Researcher: The target is FliS from Eubacteriales, a flagellar secretion chaperone, and the binder is a nanobody.

Target sequence: MALKNPYAKYANERVTTASPAELTLMLYEGAIKFCNIAKLDIEKGELGDAMGNVQKARKIIVELQSTLDFQYPVAKDFDIIYNYIFQLMVTANREHTVEAVDAILVELRELRDAWKQVMKAAKNPT

Starting nanobody: QVQLVESGGGLVQPGGSLRLSCAASGSISGARKRGWYRQAPGEQRESVASMLFGGVEKYADSVKGRFTISRDNAKNTVALQMNSLKPEDTAVYYCHAKVYGSDYALDYWGQGTQVTVSS

The two are predicted to dock like this:
């Protein structure tokens, strides 16, 4: 799976020699970071900032979804999960609760972990 | 709509082996994670082994190298082979499936099967 890195501005420590798969992993980590910040924003009562941070994470997910390569069977699984995460982000921006953002984080962390395993499988094919 | 039924639990000596099986009734074609959790008395339920989408396996550190998860799509079953069992593996083991729709995620759990490792 090959991705351009259209979201380099969301990655704090972009590595110029990173593989496309490593760039995708960095984007997942970025989305998780934005959601963790959004939780802190909600706890401080800074709901505008919280919404902005969830929207940054949502932009990452939308771009990752738009670049899925469906010649790989696993892309269909990512597509389904990305749709669900998008709906959780809509809910979080409507409700402004830590609980709604935590629901996003659960799924993002599962995606990140699954992506790490996909990278291992691609590295050791059979 | 999905029902999960575990089997294969029991009493075994330390160092022994057991194979757990989880049969699903109904369609789980939308499930993106299947796995095994366990819960010892007074403890929180913990993930033991998962089969992620694409058939990729993930294991808790405490069971890595000893437990193996497998899937038989024709029989709609997921199994857990448990080797080199230890007393600390004693727990109720639960089969799990997570099914996604466009705006929901649903978790399905079996009723559990007891595994006891005792000398």
């Amino acid at each position: 799976m090959a991705l351009k890195n259209p979201y380099a501005k969301y990655a704090n420590e972009r590595v110029t020699t990173a593989s496309p798969a490593e760039l995708t992993l960095m984007l997942y980590e970025g989305a998780i970071k934005f959601c963790n910040i959004a939780k802190l924003d909600i706890e401080k009562g800074e709901l505008g900032d919280a919404m902005g941070n969830v929207q940054k994470a949502r932009k990452i997910i939308v771009e990752l979804q738009s670049t899925l390569d469906f010649q790989y069977p696993v892309a269909k699984d990512f597509d389904i999960i990305y749709n669900y995460i998008f709906q959780l982000m809509v809910t979080a921006n409507r409700e402004h609760t830590v609980e709604a953002v935590d629901a996003i984080l659960v799924e993002l962390r599962e995606l990140r972990d699954a992506w790490k395993q996909v990278m291992k499988a691609a590295k050791n094919p059979t | 709509q999905v029902q999960l039924v575990e089997s294969g639990g029991g009493l075994v000596q330390p160092g022994g082996s057991l194979r757990l099986s989880c049969a699903a009734s109904g369609s789980i074609s939308g499930a993106r994670k299947r796995g095994w959790y366990r819960q010892a008395p007074g403890e929180q339920r913990e993930s033991v082994a998962s089969m992620l989408f694409g058939g990729v396996e993930k294991y808790a550190d405490s069971v890595k190298g000893r437990f193996t998860i497998s899937r038989d799509n024709a029989k709609n079953t997921v199994a857990l082979q448990m080797n080199s069992l230890k007393p600390e593996d004693t727990a109720v083991y639960y089969c799990h499936a997570k099914v996604y729709g466009s705006d929901y995620a649903l978790d399905y759990w079996g009723q559990g099967t007891q595994v006891t490792v005792s000398s």

Where is the site?

Modeller: It is a helical surface of the target, formed by residues from Val74 to Gln87 and from Val106 to Val118. Numbering runs sequentially along each chain, with no antibody scheme. Every structure and binding effect here is predicted by computation, not measured.

Researcher: The first round pairs Gly55Asp in the binder's CDR2 with Ser102Asn in CDR3. What happens?

Modeller: Predicted affinity rises, and this becomes the template, the design on which later substitutions are made. The starting nanobody has no reliable pose. Now Asn102 forms a backbone-to-backbone hydrogen bond with the target's Tyr84, while Asp55 only grazes the target's Lys4 and Pro6. Asn102 looks more involved, but neither substitution is tested alone.

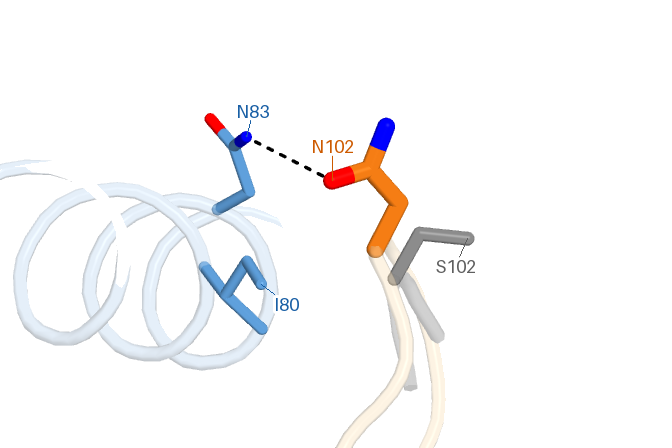
Ser102Asn near the target's Ile80 and Asn83, with the old side chain gray, the new one orange and target residues blue. The close-ups each come from a single predicted structure, whose polar contacts are dashed; the text follows the consensus of the predictions, so the two can differ.

Researcher: What about Ala31Pro in CDR1?

Modeller: The predicted effect is positive, and Pro31 joins the template. Ala31 has no consistent contact, whereas proline rests against the target's Asp77, Ile80 and Ile81. Its nonpolar ring suits the isoleucines and may steady the loop, apparently outweighing the loss of a salt bridge from the binder's Arg32 to Asp77.

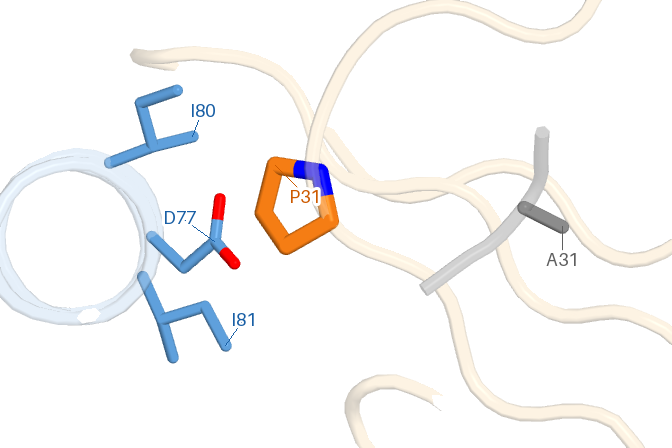
Ala31Pro beside the target's Asp77, Ile80 and Ile81, with the old binder laid onto the new pose.

Researcher: And Lys33Tyr in CDR1 with Val56Lys in CDR2?

Modeller: The modelled interaction gets much weaker, so the template stands. In it, Lys33 packs against the target's Glu110 and forms a salt bridge with it, while Val56 lies against the target's Ala114 and Gln117. The variant has no dependable pose. Tyrosine removes the charge pairing and lysine puts a charge on a partly nonpolar patch, so either could be responsible.

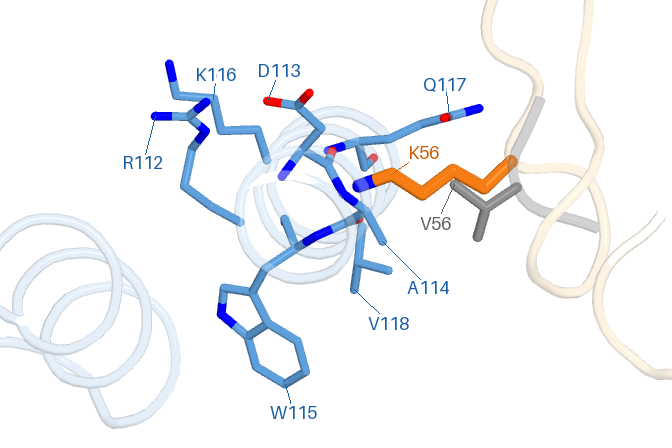
Val56Lys near the target's Asp113, Ala114, Gln117 and Val118, with the variant laid onto the earlier design's pose.

Researcher: What does Tyr104Ser do in CDR3?

Modeller: Predicted affinity is about unchanged, and the template keeps Tyr104. Both side chains merely brush the target's Tyr84, suggesting that the aromatic ring contributes little. The binder's Phe53 also loses contact with the target's Val74, with no evident net cost.

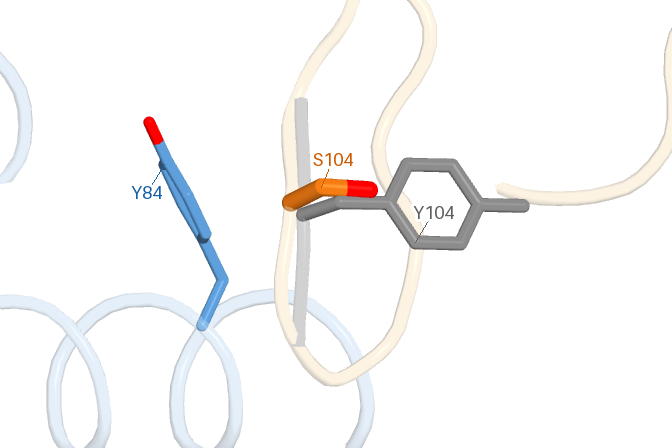
Tyr104Ser beside the target's Tyr84.

Researcher: How does Tyr100Trp fare, also in CDR3?

Modeller: The modelled interaction gets stronger, and Trp100 is carried forward. Like tyrosine, it packs against the target's Ile81 and Tyr84 and hydrogen-bonds to Glu107, but its other packing shifts from Glu107 to Glu110. The larger ring probably fits this space between helices better while still offering a hydrogen-bond donor.

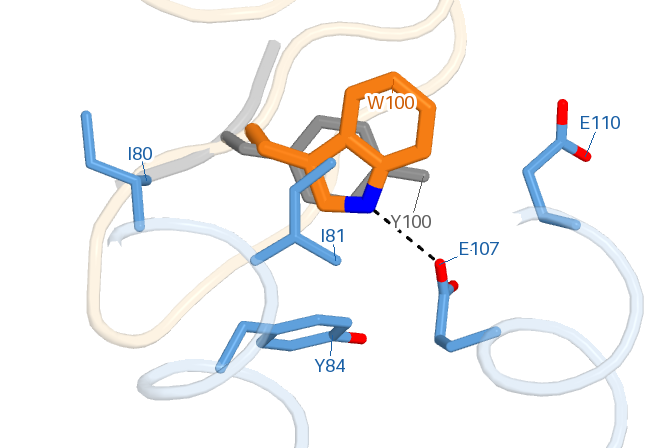
Tyr100Trp among the target's Ile80, Ile81, Tyr84, Glu107 and Glu110.

Researcher: Next is Lys58Arg in CDR2 with Gly101Ile in CDR3.

Modeller: Predicted affinity falls sharply, and the pair is dropped. Arg58 preserves lysine's salt bridge to the target's Asp113 and adds packing there. Gly101 lightly touches the target's Ile80 and Tyr84, but Ile101 grazes only Ile80. Meanwhile Trp100 loses its packing with the target's Glu110, and Asn102 with Asn83. A branched side chain at 101 may disturb its neighbours, though arginine cannot be cleared.

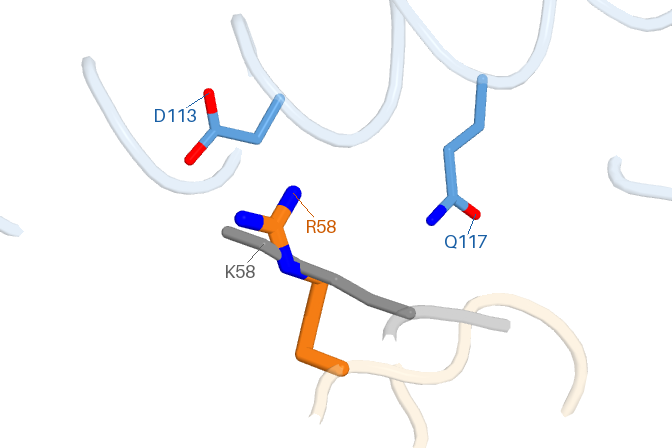
Lys58Arg near the target's Asp113 and Gln117.

Researcher: What about Ser29Pro in CDR1?

Modeller: The predicted effect is neutral, so Ser29 stays. Neither residue makes a lasting contact with the target. The binder's Phe53 and Asp55 pick up contacts with the target's Leu3 and Ala2 respectively, but these bring no apparent benefit.

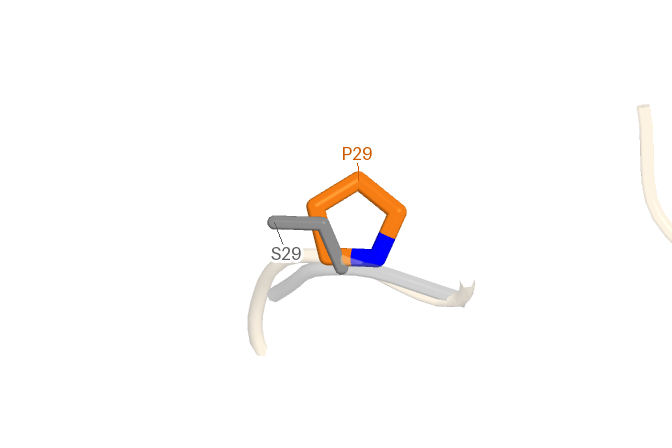
Ser29Pro, with no target residue close enough to be drawn.

Researcher: And Asp103Pro in CDR3?

Modeller: The predicted effect is strongly negative, and Asp103 remains. Aspartate only skims the target's Tyr84 and Gln87. Proline packs against Gln87, but neighbouring Asn102 loses both its hydrogen bond to the target's Asn83 and its backbone bond with Tyr84. Proline restricts the backbone and lacks an amide hydrogen, so it probably disrupts the loop shape those bonds need.

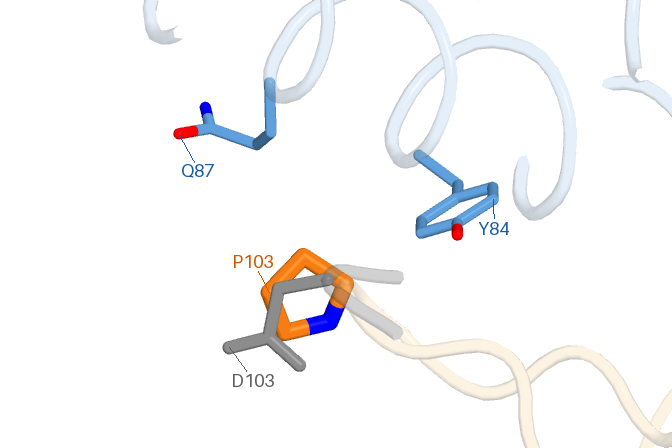
Asp103Pro beside the target's Tyr84 and Gln87.

Researcher: What comes of Gly101Val with Ala105Met, both in CDR3?

Modeller: The modelled interaction gets far weaker, and neither is kept. In the template, Gly101 sits lightly by the target's Ile80 and Tyr84, and Ala105 packs against Tyr84. With both enlarged, no trustworthy pose emerges. Crowding around Tyr84 is plausible, but the two effects cannot be separated.

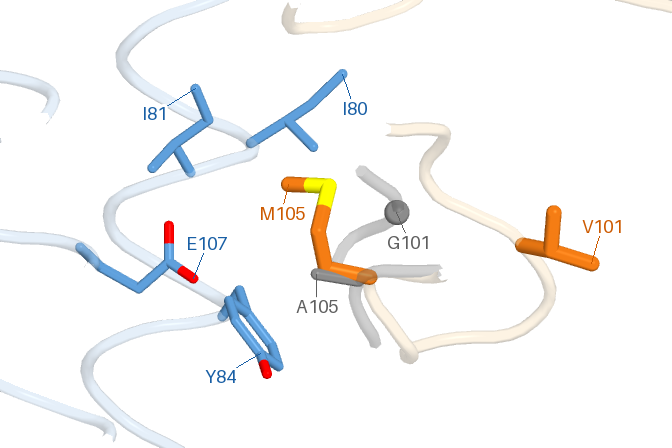
Ala105Met and Gly101Val near the target's Ile80, Ile81, Tyr84 and Glu107, with the variant laid onto the earlier design's pose.

Researcher: How about Val56Phe in CDR2?

Modeller: Predicted affinity holds level, and the template retains valine. Phenylalanine keeps the contacts with the target's Ala114 and Gln117 and also reaches Val74 and Val118. The binder's Glu57 gains a backbone hydrogen bond to Gln117 too. There seems to be room for a larger nonpolar group, but the contacts do not explain why it brings no gain.

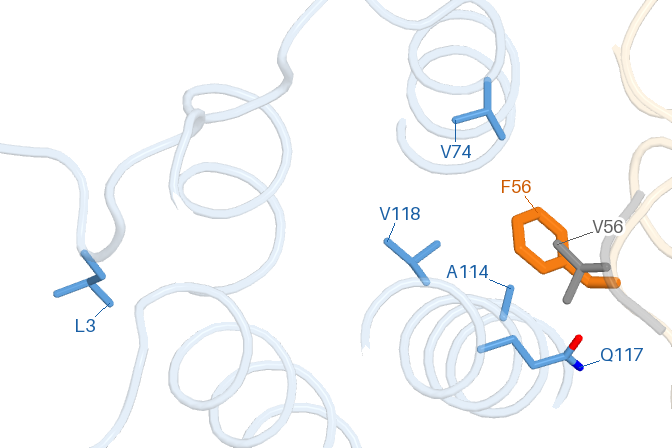
Val56Phe among the target's Leu3, Val74, Ala114, Gln117 and Val118.

Researcher: What does Pro31Trp do in CDR1?

Modeller: Predicted affinity falls steeply, so proline stays. Its packing against the target's Asp77, Ile80 and Ile81 gives way to a model with no settled pose. Tryptophan may be too bulky for this spot, and it also gives up proline's backbone restraint.

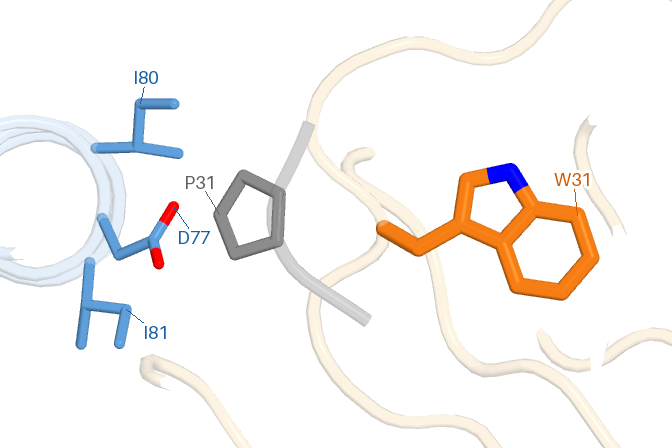
Pro31Trp beside the target's Asp77, Ile80 and Ile81.

Researcher: And Gly101Asn with Ala105Gly in CDR3?

Modeller: The predicted effect is negative, leaving the template as it is. Asn101 grazes the target's Ile80 and Tyr84 just as glycine does, while Gly105 retains only a faint touch where alanine packs against Tyr84. The missing methyl group could explain the decline, as could a loop conformation that prefers glycine at 101.

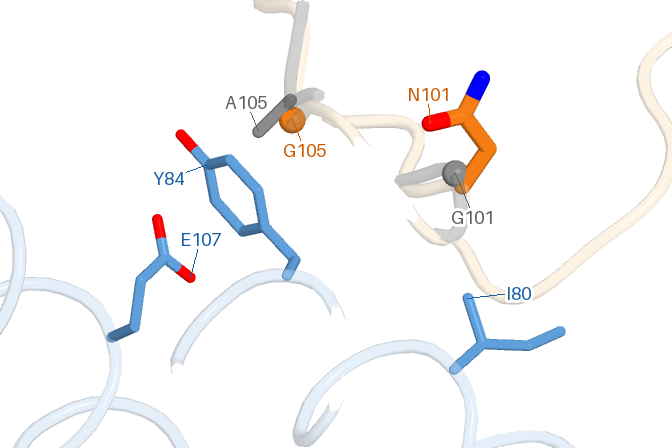
Gly101Asn and Ala105Gly near the target's Ile80, Tyr84 and Glu107.

Researcher: What happens with Asp55Pro and Val56Ile in CDR2?

Modeller: The modelled interaction gets markedly weaker, and both are set aside. Asp55 has no persistent target contact in the current template, and neither does Pro55. Ile56 keeps valine's packing with the target's Ala114 and Gln117 and adds Val118, so the contacts do not account for the drop. Since 56 tolerates phenylalanine, backbone strain from proline is a reasonable but unproven suspect.

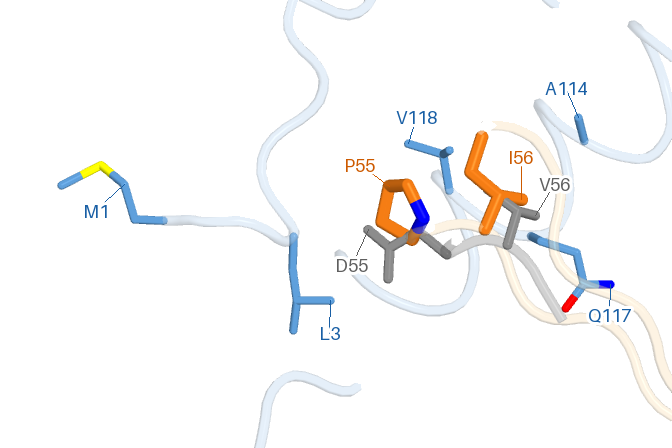
Val56Ile and Asp55Pro near the target's Met1, Leu3, Ala114, Gln117 and Val118.

Researcher: What about Pro31Asn in CDR1?

Modeller: Predicted affinity falls, and the template keeps Pro31. Asparagine still packs against the target's Asp77 and Ile80 and adds a backbone hydrogen bond to Asp77. However, it loses Ile81, and Trp100 loses its packing with the target's Glu110. Taken with alanine and tryptophan, this suggests that proline's compact, rigid, nonpolar ring is what suits the position.

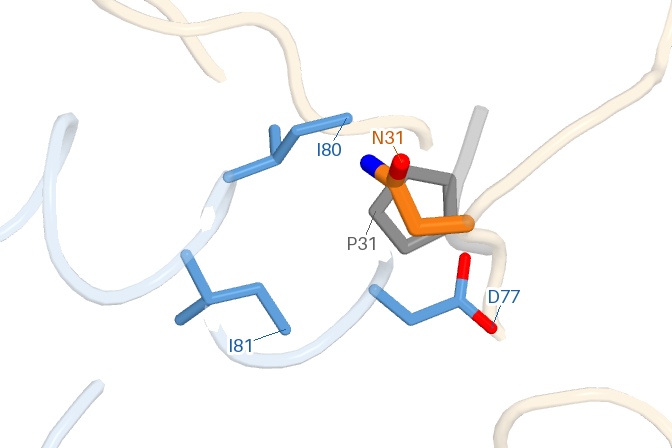
Pro31Asn beside the target's Asp77, Ile80 and Ile81.

Researcher: And Trp100Tyr with Gly101Ser in CDR3?

Modeller: The predicted effect is negative, so neither is adopted. Tyr100 keeps the packing with the target's Ile81 and Tyr84 and the hydrogen bond to Glu107, but packs against Glu107 in place of Glu110. Ser101 grazes the same residues as glycine, and the binder's Phe53 loses the target's Val74. The decline fits the earlier preference for tryptophan, although serine may contribute.

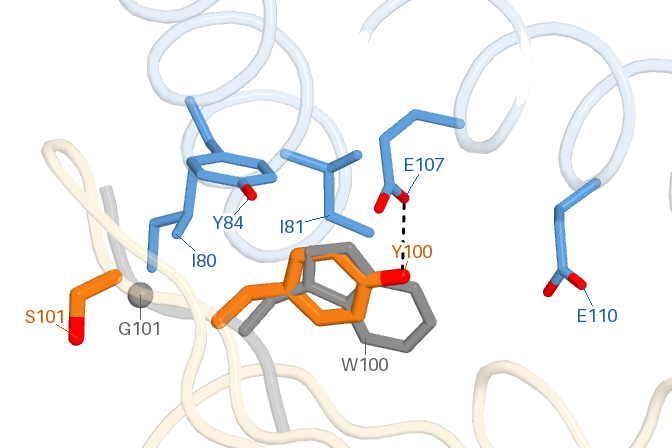
Trp100Tyr and Gly101Ser among the target's Ile80, Ile81, Tyr84, Glu107 and Glu110.

Researcher: Which design comes out best overall?

Modeller: It is the template carrying Ala31Pro, Gly55Asp, Tyr100Trp and Ser102Asn. Its predicted affinity is far above that of the start, and its interface is modelled with confidence.

Final nanobody: QVQLVESGGGLVQPGGSLRLSCAASGSISGPRKRGWYRQAPGEQRESVASMLFGDVEKYADSVKGRFTISRDNAKNTVALQMNSLKPEDTAVYYCHAKVWGNDYALDYWGQGTQVTVSS

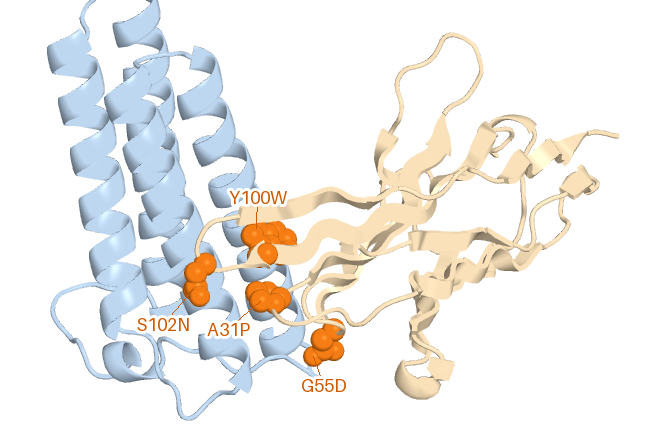
The whole final complex, with the target pale blue, the binder pale orange and the side chains that differ from the start as orange spheres.

Researcher: So what does this target want from a binder?

Modeller: The predictions favor nonpolar rings over the patch around the target's Ile81. On the binder, that means compact Pro31 against Asp77, Ile80 and Ile81; aromatic Phe53 against Val74, Asp77, Phe78 and Ile81; and large Trp100 against Ile81, Tyr84 and Glu110, with a hydrogen bond to Glu107. A nonpolar residue at 56, valine or phenylalanine, covers the target's Ala114 and Gln117.

Positive charges meet the target's acidic helix: the binder's Lys33 pairs with Glu110, Lys58 with Asp113 and Lys98 with Glu107, though none is tested alone. In CDR3, the favored design has Asn102 hydrogen-bonding to the target's Asn83 and the Tyr84 backbone, with small Ala105 against Tyr84.

The predictions argue against tryptophan or asparagine at binder position 31 and proline at 103. With less certainty, because these substitutions come in pairs, they also disfavor replacing Gly101, resizing Ala105, proline at 55, and removing the charge at 33 while adding one at 56. Extra contacts alone do not ensure a predicted gain, particularly when they cost the packing and hydrogen bonds of Trp100 and Asn102.